# Design review: a nanobody against YjcQ

The target is the YjcQ protein.

Target sequence: MIKENQKIRYAILKEIENGNYENLDFGILGISEEQFNDQLNFLKNESYIVGGTYGSNVLLPATYRFLKLTEKGEIFLAENSTFSKTYKMAKEIRDWIK

Starting nanobody, numbered sequentially along the chain: QWQLVESGGGLVQAGGSLRLSCTASGFTGPIKGVGWYRQTAGNEREWVAFIYDDGDTFYADSVKGRFTISRDNAKNTVYLQMNSLKPEDTAVYYCAAYVDVLRGRIRDIFPYWGQGTPVTVSS

Predicted starting complex, target first:
Amino acid sequence: MIKENQKIRYAILKEIENGNYENLDFGILGISEEQFNDQLNFLKNESYIVGGTYGSNVLLPATYRFLKLTEKGEIFLAENSTFSKTYKMAKEIRDWIK
Amino acid sequence: QWQLVESGGGLVQAGGSLRLSCTASGFTGPIKGVGWYRQTAGNEREWVAFIYDDGDTFYADSVKGRFTISRDNAKNTVYLQMNSLKPEDTAVYYCAAYVDVLRGRIRDIFPYWGQGTPVTVSS
């Protein structure tokens, strides 16, 4: 679903912006491992983020701390700023994404 | 000019041990982490172990309990201690230094690769 993907991307970019790399986890986001890796790969391939190293077609978790937003990633967060209030108030990321 | 030099490879019998070294010099930015990778002919490079600048370490499942990554900051050197070696560990081993650099208009943490050191584990 297009809106679910936009929420997943917002959450990933926001957690990278905030340096919360431990939250780059499919369980924390409440989605499948396949969905998580697809969205992270999308963000990397479309230049919303830079950094990290691929292994077997996924970004290696050991290199997540090297991820950072590009200007395109920052613009995405700004363009989706209506998510900001509800995201900040959510206790769990997975509850916000639903 | 930066250099990243692997050493310590060689021929060893199964069950044996080797210690690889990766020594960095001449980088203009701080090294934020070092990874060890290995590659066999015709295959993708496989991640083995990683150490962050704060000392946190990570390992691939295939080497957990047998390999230990460590760092000597005074020598600017990262080690991979490889114990209980198996023929499946035969590969060229590469280190990669993840350096905080400005590349064009983007500051990111970019991997720089060594030349590789071959390891052969005989049965």
């Amino acid at each position: 679903m297009i809106k679910e993907n936009q929420k997943i991307r917002y959450a990933i970019l926001k957690e990278i912006e905030n340096g919360n790399y431990e939250n780059l986890d499919f369980g924390i986001l409440g989605i499948s491992e396949e969905q998580f890796n697809d969205q992270l790969n999308f963000l990397k391939n479309e230049s919303y983020i830079v950094g990290g190293t691929y292994g077997s077609n996924v970004l290696l978790p050991a290199t997540y701390r090297f991820l950072k937003l590009t200007e395109k990633g920052e613009i995405f967060l700004a363009e989706n700023s209506t998510f900001s209030k509800t995201y900040k108030m959510a206790k769990e990321i997975r509850d916000w994404i639903k | 000019q930066w250099q990243l030099v692997e050493s310590g490879g060689g021929l060893v019998q199964a069950g044996g041990s080797l210690r690889l070294s990766c020594t960095a010099s001449g980088f203009t930015g701080p090294i934020k982490g070092v990874g060890w990778y290995r590659q066999t002919a015709g295959n993708e490079r496989e991640w083995v172990a990683f150490i962050y600048d704060d000392g946190d370490t990570f390992y691939a499942d295939s080497v957990k309990g047998r390999f230990t990554i460590s760092r000597d900051n005074a020598k600017n050197t990262v080690y991979l201690q490889m114990n209980s070696l198996k023929p499946e560990d035969t590969a060229v081993y590469y280190c990669a230094a993840y350096v905080d650099v400005l590349r064009g208009r983007i500051r990111d943490i970019f991997p720089y690769w060594g030349q590789g050191t071959p390891v052969t584990v005989s049965s």

Every structure and outcome here comes from prediction, and none has been measured.

## Step 1: F58→A and F110→Y

The binder's F58, in CDR2, rests against the target's A62, while F110 in CDR3 has no lasting contact. With F58→A and F110→Y, the design comes out far ahead of the start in the prediction and becomes the reference on which further edits are built.

Neither new residue holds a contact, and the binder's F50 also leaves A62. The contacts do not explain the gain, and neither edit can be credited alone.

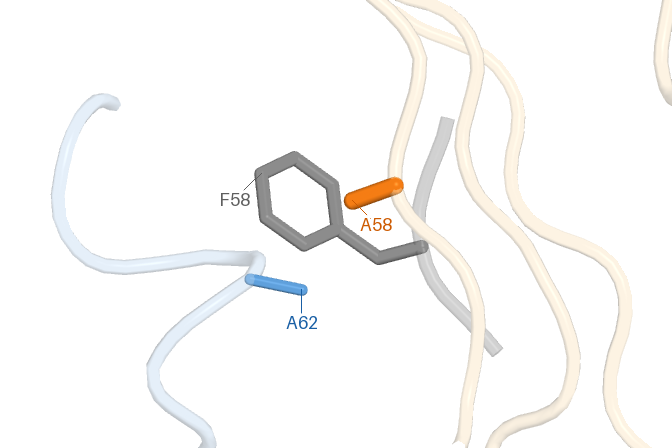
F58→A beside target A62, with the old side chain gray, the new one orange and the target blue. Each close-up shows one of several predicted models, with close polar atoms joined by dashes; the text follows the consensus of the predictions, so the two can differ.

## Step 2: G29→S and P111→E

G29→S alters a CDR1 residue with no steady contact, and P111→E a CDR3 proline that grazes target T53. The pair ranks far worse than the reference. The nanobody can no longer be placed reliably, and either edit could be responsible.

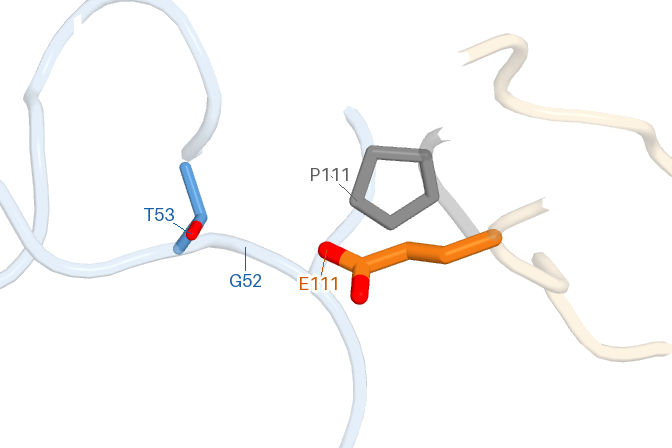
P111→E near target G52 and T53.

## Step 3: Y52→F

In CDR2, Y52 lies against target R65 and F66 and hydrogen-bonds to the backbone of A62. Y52→F removes only its hydroxyl. The result is a large predicted loss, with no dependable binding pose, which suggests that the hydrogen bond helps anchor the loop.

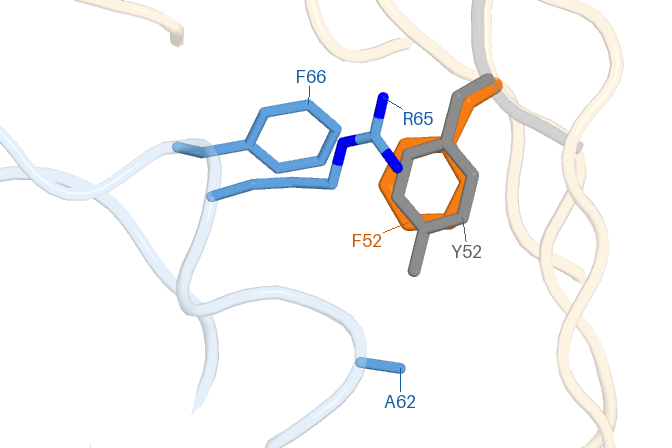
Y52→F with target A62, R65 and F66.

## Step 4: P111→L

P111→L puts a larger, branched hydrocarbon where the proline brushes target T53. Predicted binding is far weaker, and the docking becomes uncertain. Since the original contact is so slight, proline may matter mainly for restraining the CDR3 backbone.

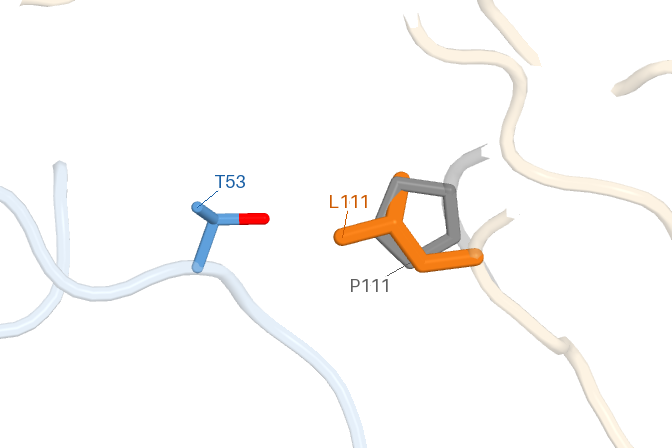
P111→L beside target T53.

## Step 5: P111→E

On its own, P111→E brings a negative charge to the light contact with target T53. The design falls far behind in the prediction and has no settled pose. This edit is therefore enough to cause a loss like that of step 2, without G29→S.

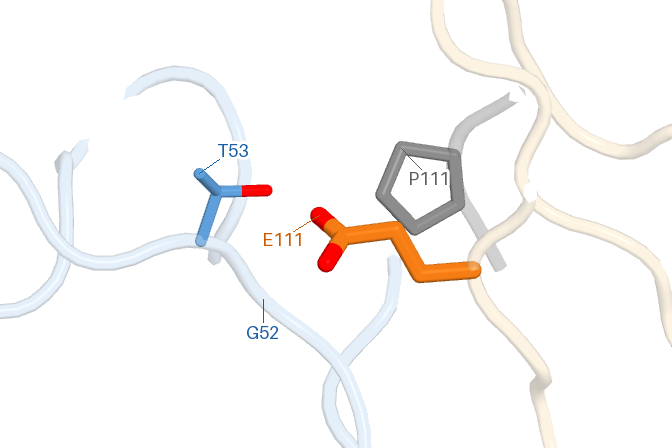
P111→E with target G52 and T53.

## Step 6: Y98→H and L102→R

Y98→H shortens a CDR3 residue that hydrogen-bonds to target T53 and leans on T63 and F66. L102→R adds charge at a position with no steady contact. The modelled interface deteriorates sharply.

H98 keeps only F66 and R102 finds no partner, although the binder's F50 regains target A62. Losing tyrosine's reach to the threonines is the likelier cause, but the edits are not separated.

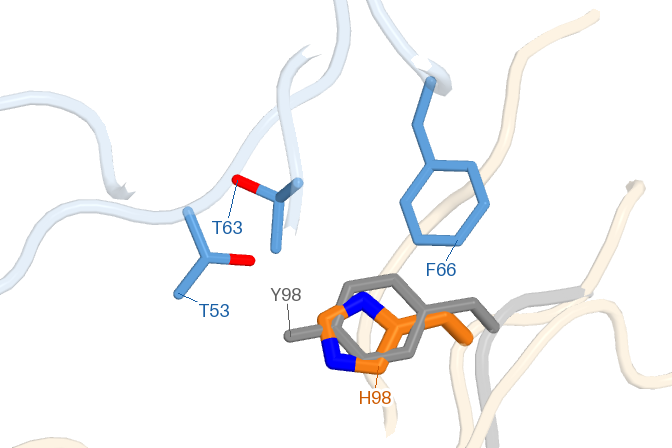
Y98→H among target T53, T63 and F66.

## Step 7: P111→Y

P111→Y sets an aromatic ring where the proline just reaches target T53. It ranks far worse, leaving the binding geometry unresolved. Aliphatic, acidic and aromatic replacements have fared alike, consistent with a need for proline's backbone shape.

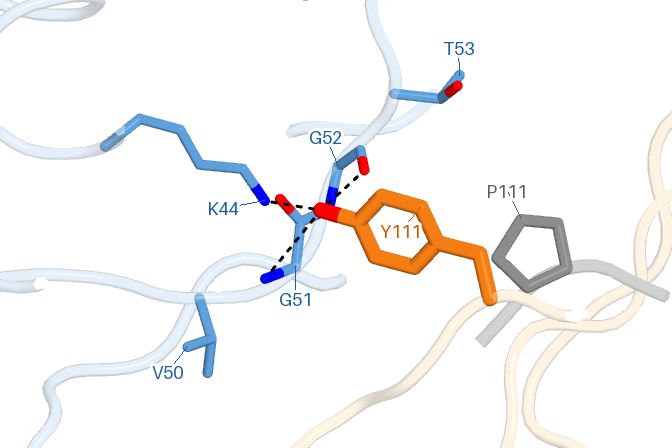
P111→Y near target K44, V50, G51, G52 and T53.

## Step 8: K32→Y and D54→W

K32 in CDR1 lightly touches target F66, and D54 in CDR2 forms a salt bridge with target R65. K32→Y and D54→W make both aromatic. A large predicted loss follows, and no reliable complex emerges. Tryptophan cannot supply the salt bridge, though added bulk at either site may also be to blame.

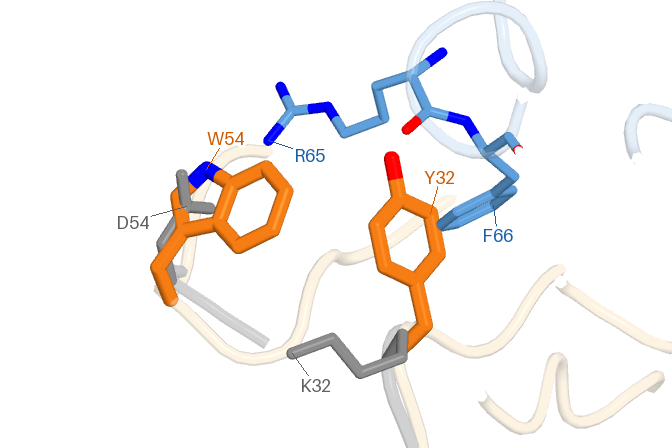
K32→Y and D54→W laid onto the reference pose, with target R65 and F66.

## Step 9: G33→I and P111→N

G33→I adds a branched side chain where CDR1 skims target F66, and P111→N puts an amide at the faint contact with target T53. Predicted binding is much weaker, with no trustworthy placement. Removing the proline could account for this, so the effect of I33 is unknown.

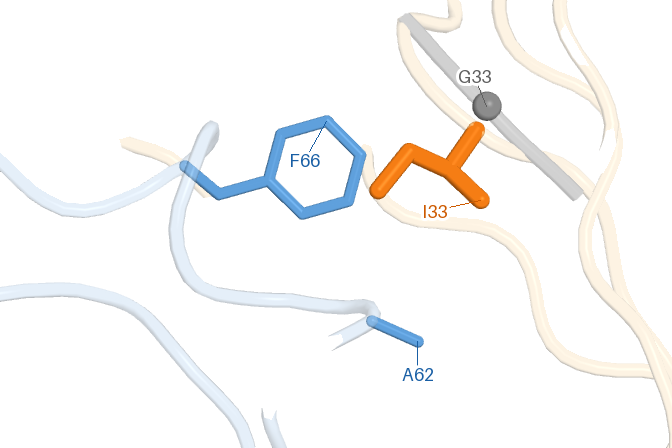
G33→I laid onto the reference pose, near target A62 and F66.

## Step 10: F50→Y

F50 in CDR2 sits against target F66, and F50→Y adds a hydroxyl to its tip. The variant comes out far behind in the prediction and lacks a convincing pose. There may be no room here for a longer ring system with a polar end.

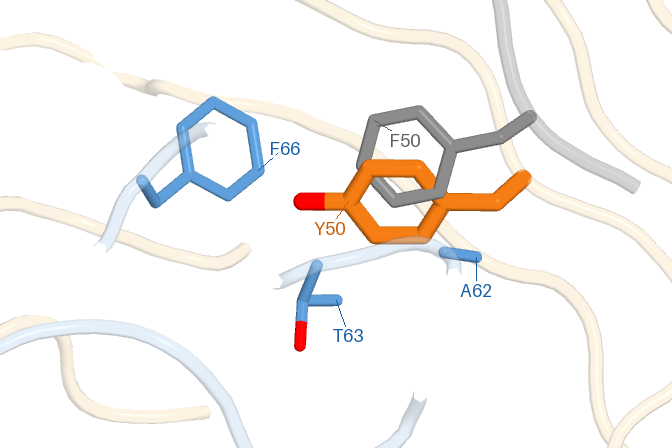
F50→Y facing target A62, T63 and F66.

## Step 11: F50→M

F50→M trades the same ring on target F66 for a slimmer, flexible, nonpolar chain. The modelled interface improves, and this design becomes the reference, carrying M50 along with A58 and Y110.

M50 still meets F66. In CDR3, I109 gains packing against target K68, while R107 loses its backbone hydrogen bond to that lysine. Methionine plausibly adapts to F66 better than a rigid ring does, letting the neighbouring loop resettle.

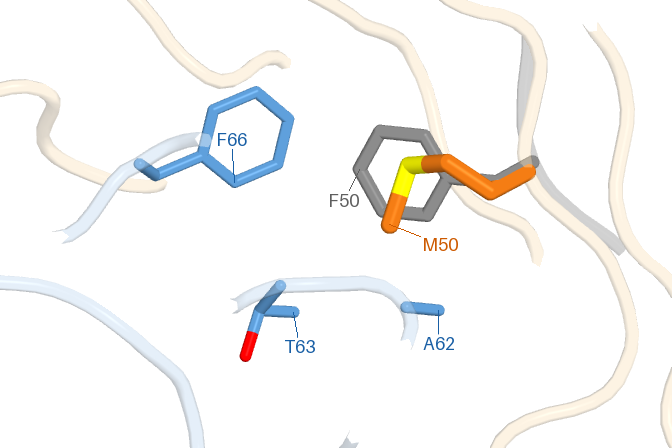
F50→M facing target A62, T63 and F66.

## Step 12: Y52→I

Y52→I substitutes a branched hydrocarbon for the tyrosine that bonds to the target's A62 backbone and covers R65 and F66. It ranks far worse than the new reference and cannot be docked with confidence. Hydrophobicity alone seems insufficient here.

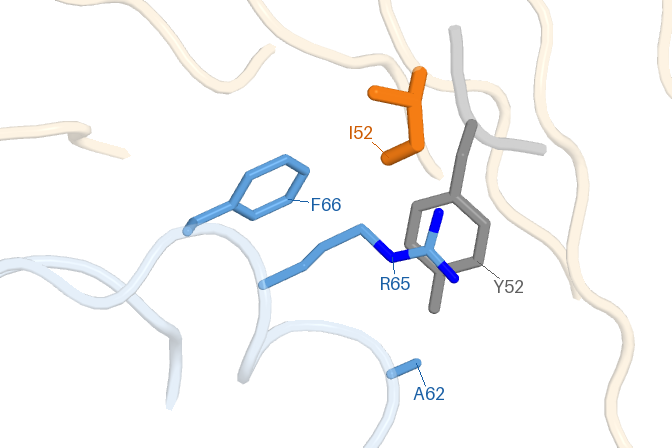
Y52→I beside target A62, R65 and F66.

## Step 13: G33→V and Y52→W

G33→V enlarges the glycine grazing target F66, while Y52→W enlarges the ring that meets target A62, R65 and F66. The predicted loss is large, and the nanobody's position becomes uncertain. Crowding around F66 and the missing hydroxyl are both plausible causes.

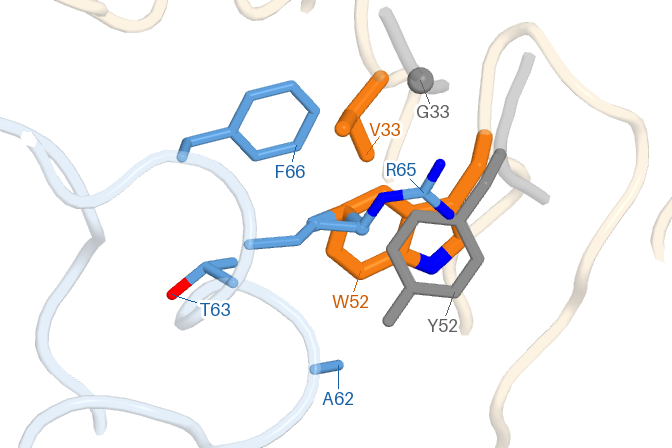
Y52→W and G33→V with target A62, T63, R65 and F66.

## Step 14: Y52→N

Y52→N offers a small amide in place of the ring on target R65 and F66 and its hydroxyl at A62. Predicted binding is far weaker, with no clear pose. Asparagine can donate a hydrogen bond, but is probably too short to reproduce this one or the ring's packing.

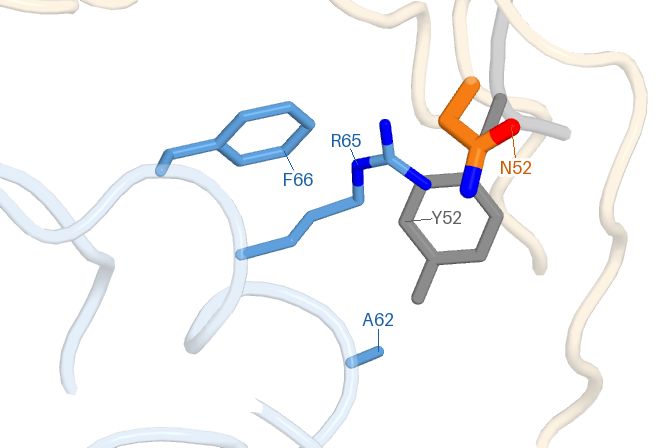
Y52→N near target A62, R65 and F66.

## Step 15: Y52→V and I109→L

Y52→V shrinks the residue facing target A62, R65 and F66, and I109→L moves the branch of a CDR3 side chain lying on target F66 and K68. The pair lands far behind in the prediction, without a reliable complex. Earlier edits at position 52 suggest that valine could explain this by itself.

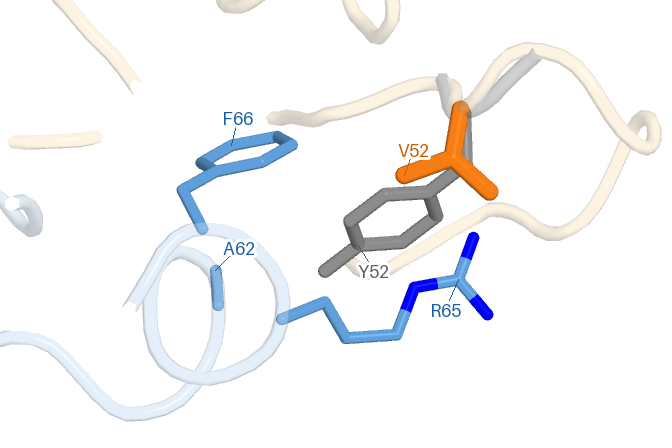
Y52→V laid onto the reference pose, with target A62, R65 and F66.

## Step 16: I109→L and P111→L

I109→L and P111→L place leucines where CDR3 presses on target F66 and K68 and brushes T53. The modelled interface deteriorates greatly.

L109 keeps F66 but loses K68, and L111 still only grazes T53. The binder's K32 and D108 also lose their packing on target F66 and V50, respectively. Such scattered losses suggest a shifted loop, though neither edit is isolated in this background.

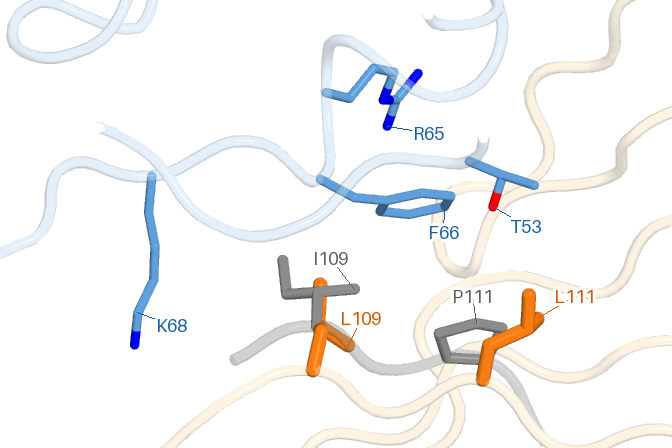
I109→L and P111→L with target T53, R65, F66 and K68.

## Step 17: Y52→H

Y52→H puts a smaller, polar ring at the contact with target R65, F66 and the A62 backbone. The design ranks worse, though by less than the other Y52 variants. H52 stays against R65 and F66 but loses the hydrogen bond, so it appears to do only part of tyrosine's job. The contacts do not explain why it is tolerated better than phenylalanine, which was tried on an earlier reference.

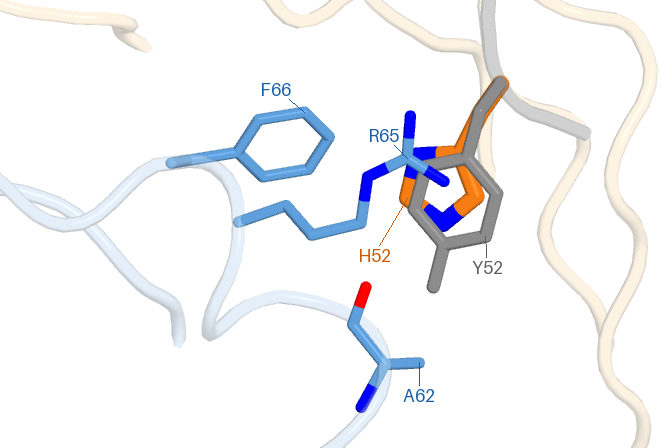
Y52→H beside target A62, R65 and F66.

## Step 18: D100→Y

D100→Y makes an aromatic of a CDR3 acid with no lasting target contact. The prediction is essentially level, and the reference stands. Y100 finds no steady partner either, and a new salt bridge between binder R105 and target E71 brings no net advantage.

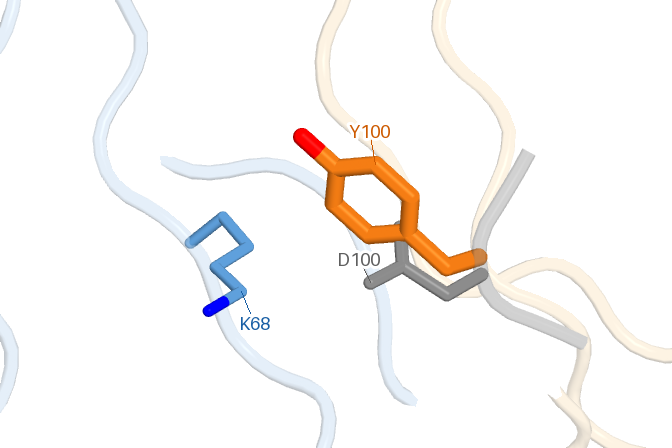
D100→Y with target K68.

## Step 19: D54→E and R107→N

D54→E lengthens the acid paired with target R65, and R107→N shortens a CDR3 residue that now only skims target K68. Predicted binding is about the same, so neither edit is kept. E54 preserves the salt bridge, and N107 lightly touches target V50 and K68. Charge probably matters more than exact length at position 54.

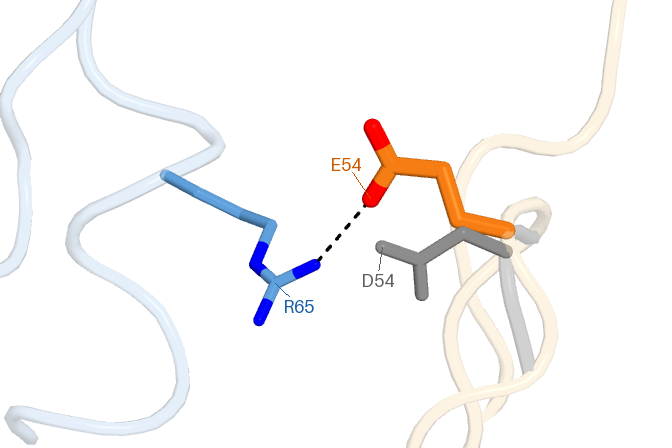
D54→E beside target R65.

## The resulting design

The best design is that of step 11, with F50→M, F58→A and F110→Y. It ranks far better than the start, and its interface is predicted with confidence.

Final sequence: QWQLVESGGGLVQAGGSLRLSCTASGFTGPIKGVGWYRQTAGNEREWVAMIYDDGDTAYADSVKGRFTISRDNAKNTVYLQMNSLKPEDTAVYYCAAYVDVLRGRIRDIYPYWGQGTPVTVSS

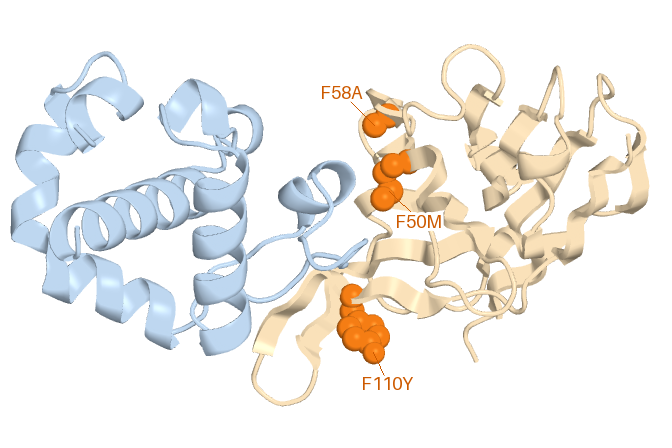
The final complex, with the target pale blue, the binder pale orange and side chains that differ from the start as orange spheres.

## What YjcQ wants from a binder

The predictions favor close packing around target F66, supplied by the binder's K32, M50, Y52, Y98 and I109. Position 50 prefers flexible, nonpolar methionine to phenylalanine, and fares far worse with tyrosine. Position 52 prefers tyrosine to every replacement tried, apparently because it both packs and reaches the target's A62 backbone.

Evidence from paired edits also supports keeping Y98 for its hydrogen bond to target T53, I109 against target K68, and an acid at position 54, which joins D56 in pairing with target R65. The binder's framework residues Y37 and W47 cover target L60, E44 bonds to the target's S56 backbone, and D108 in CDR3 rests on target V50, although none of these was edited.

The predictions argue against replacing P111, however slight its contact looks. Added bulk at binder positions 32, 33 and 54 also deserves caution, though it was tried only in paired edits. A58 and Y110 are best carried together, while positions 100 and 107 tolerate the changes tried without a predicted gain.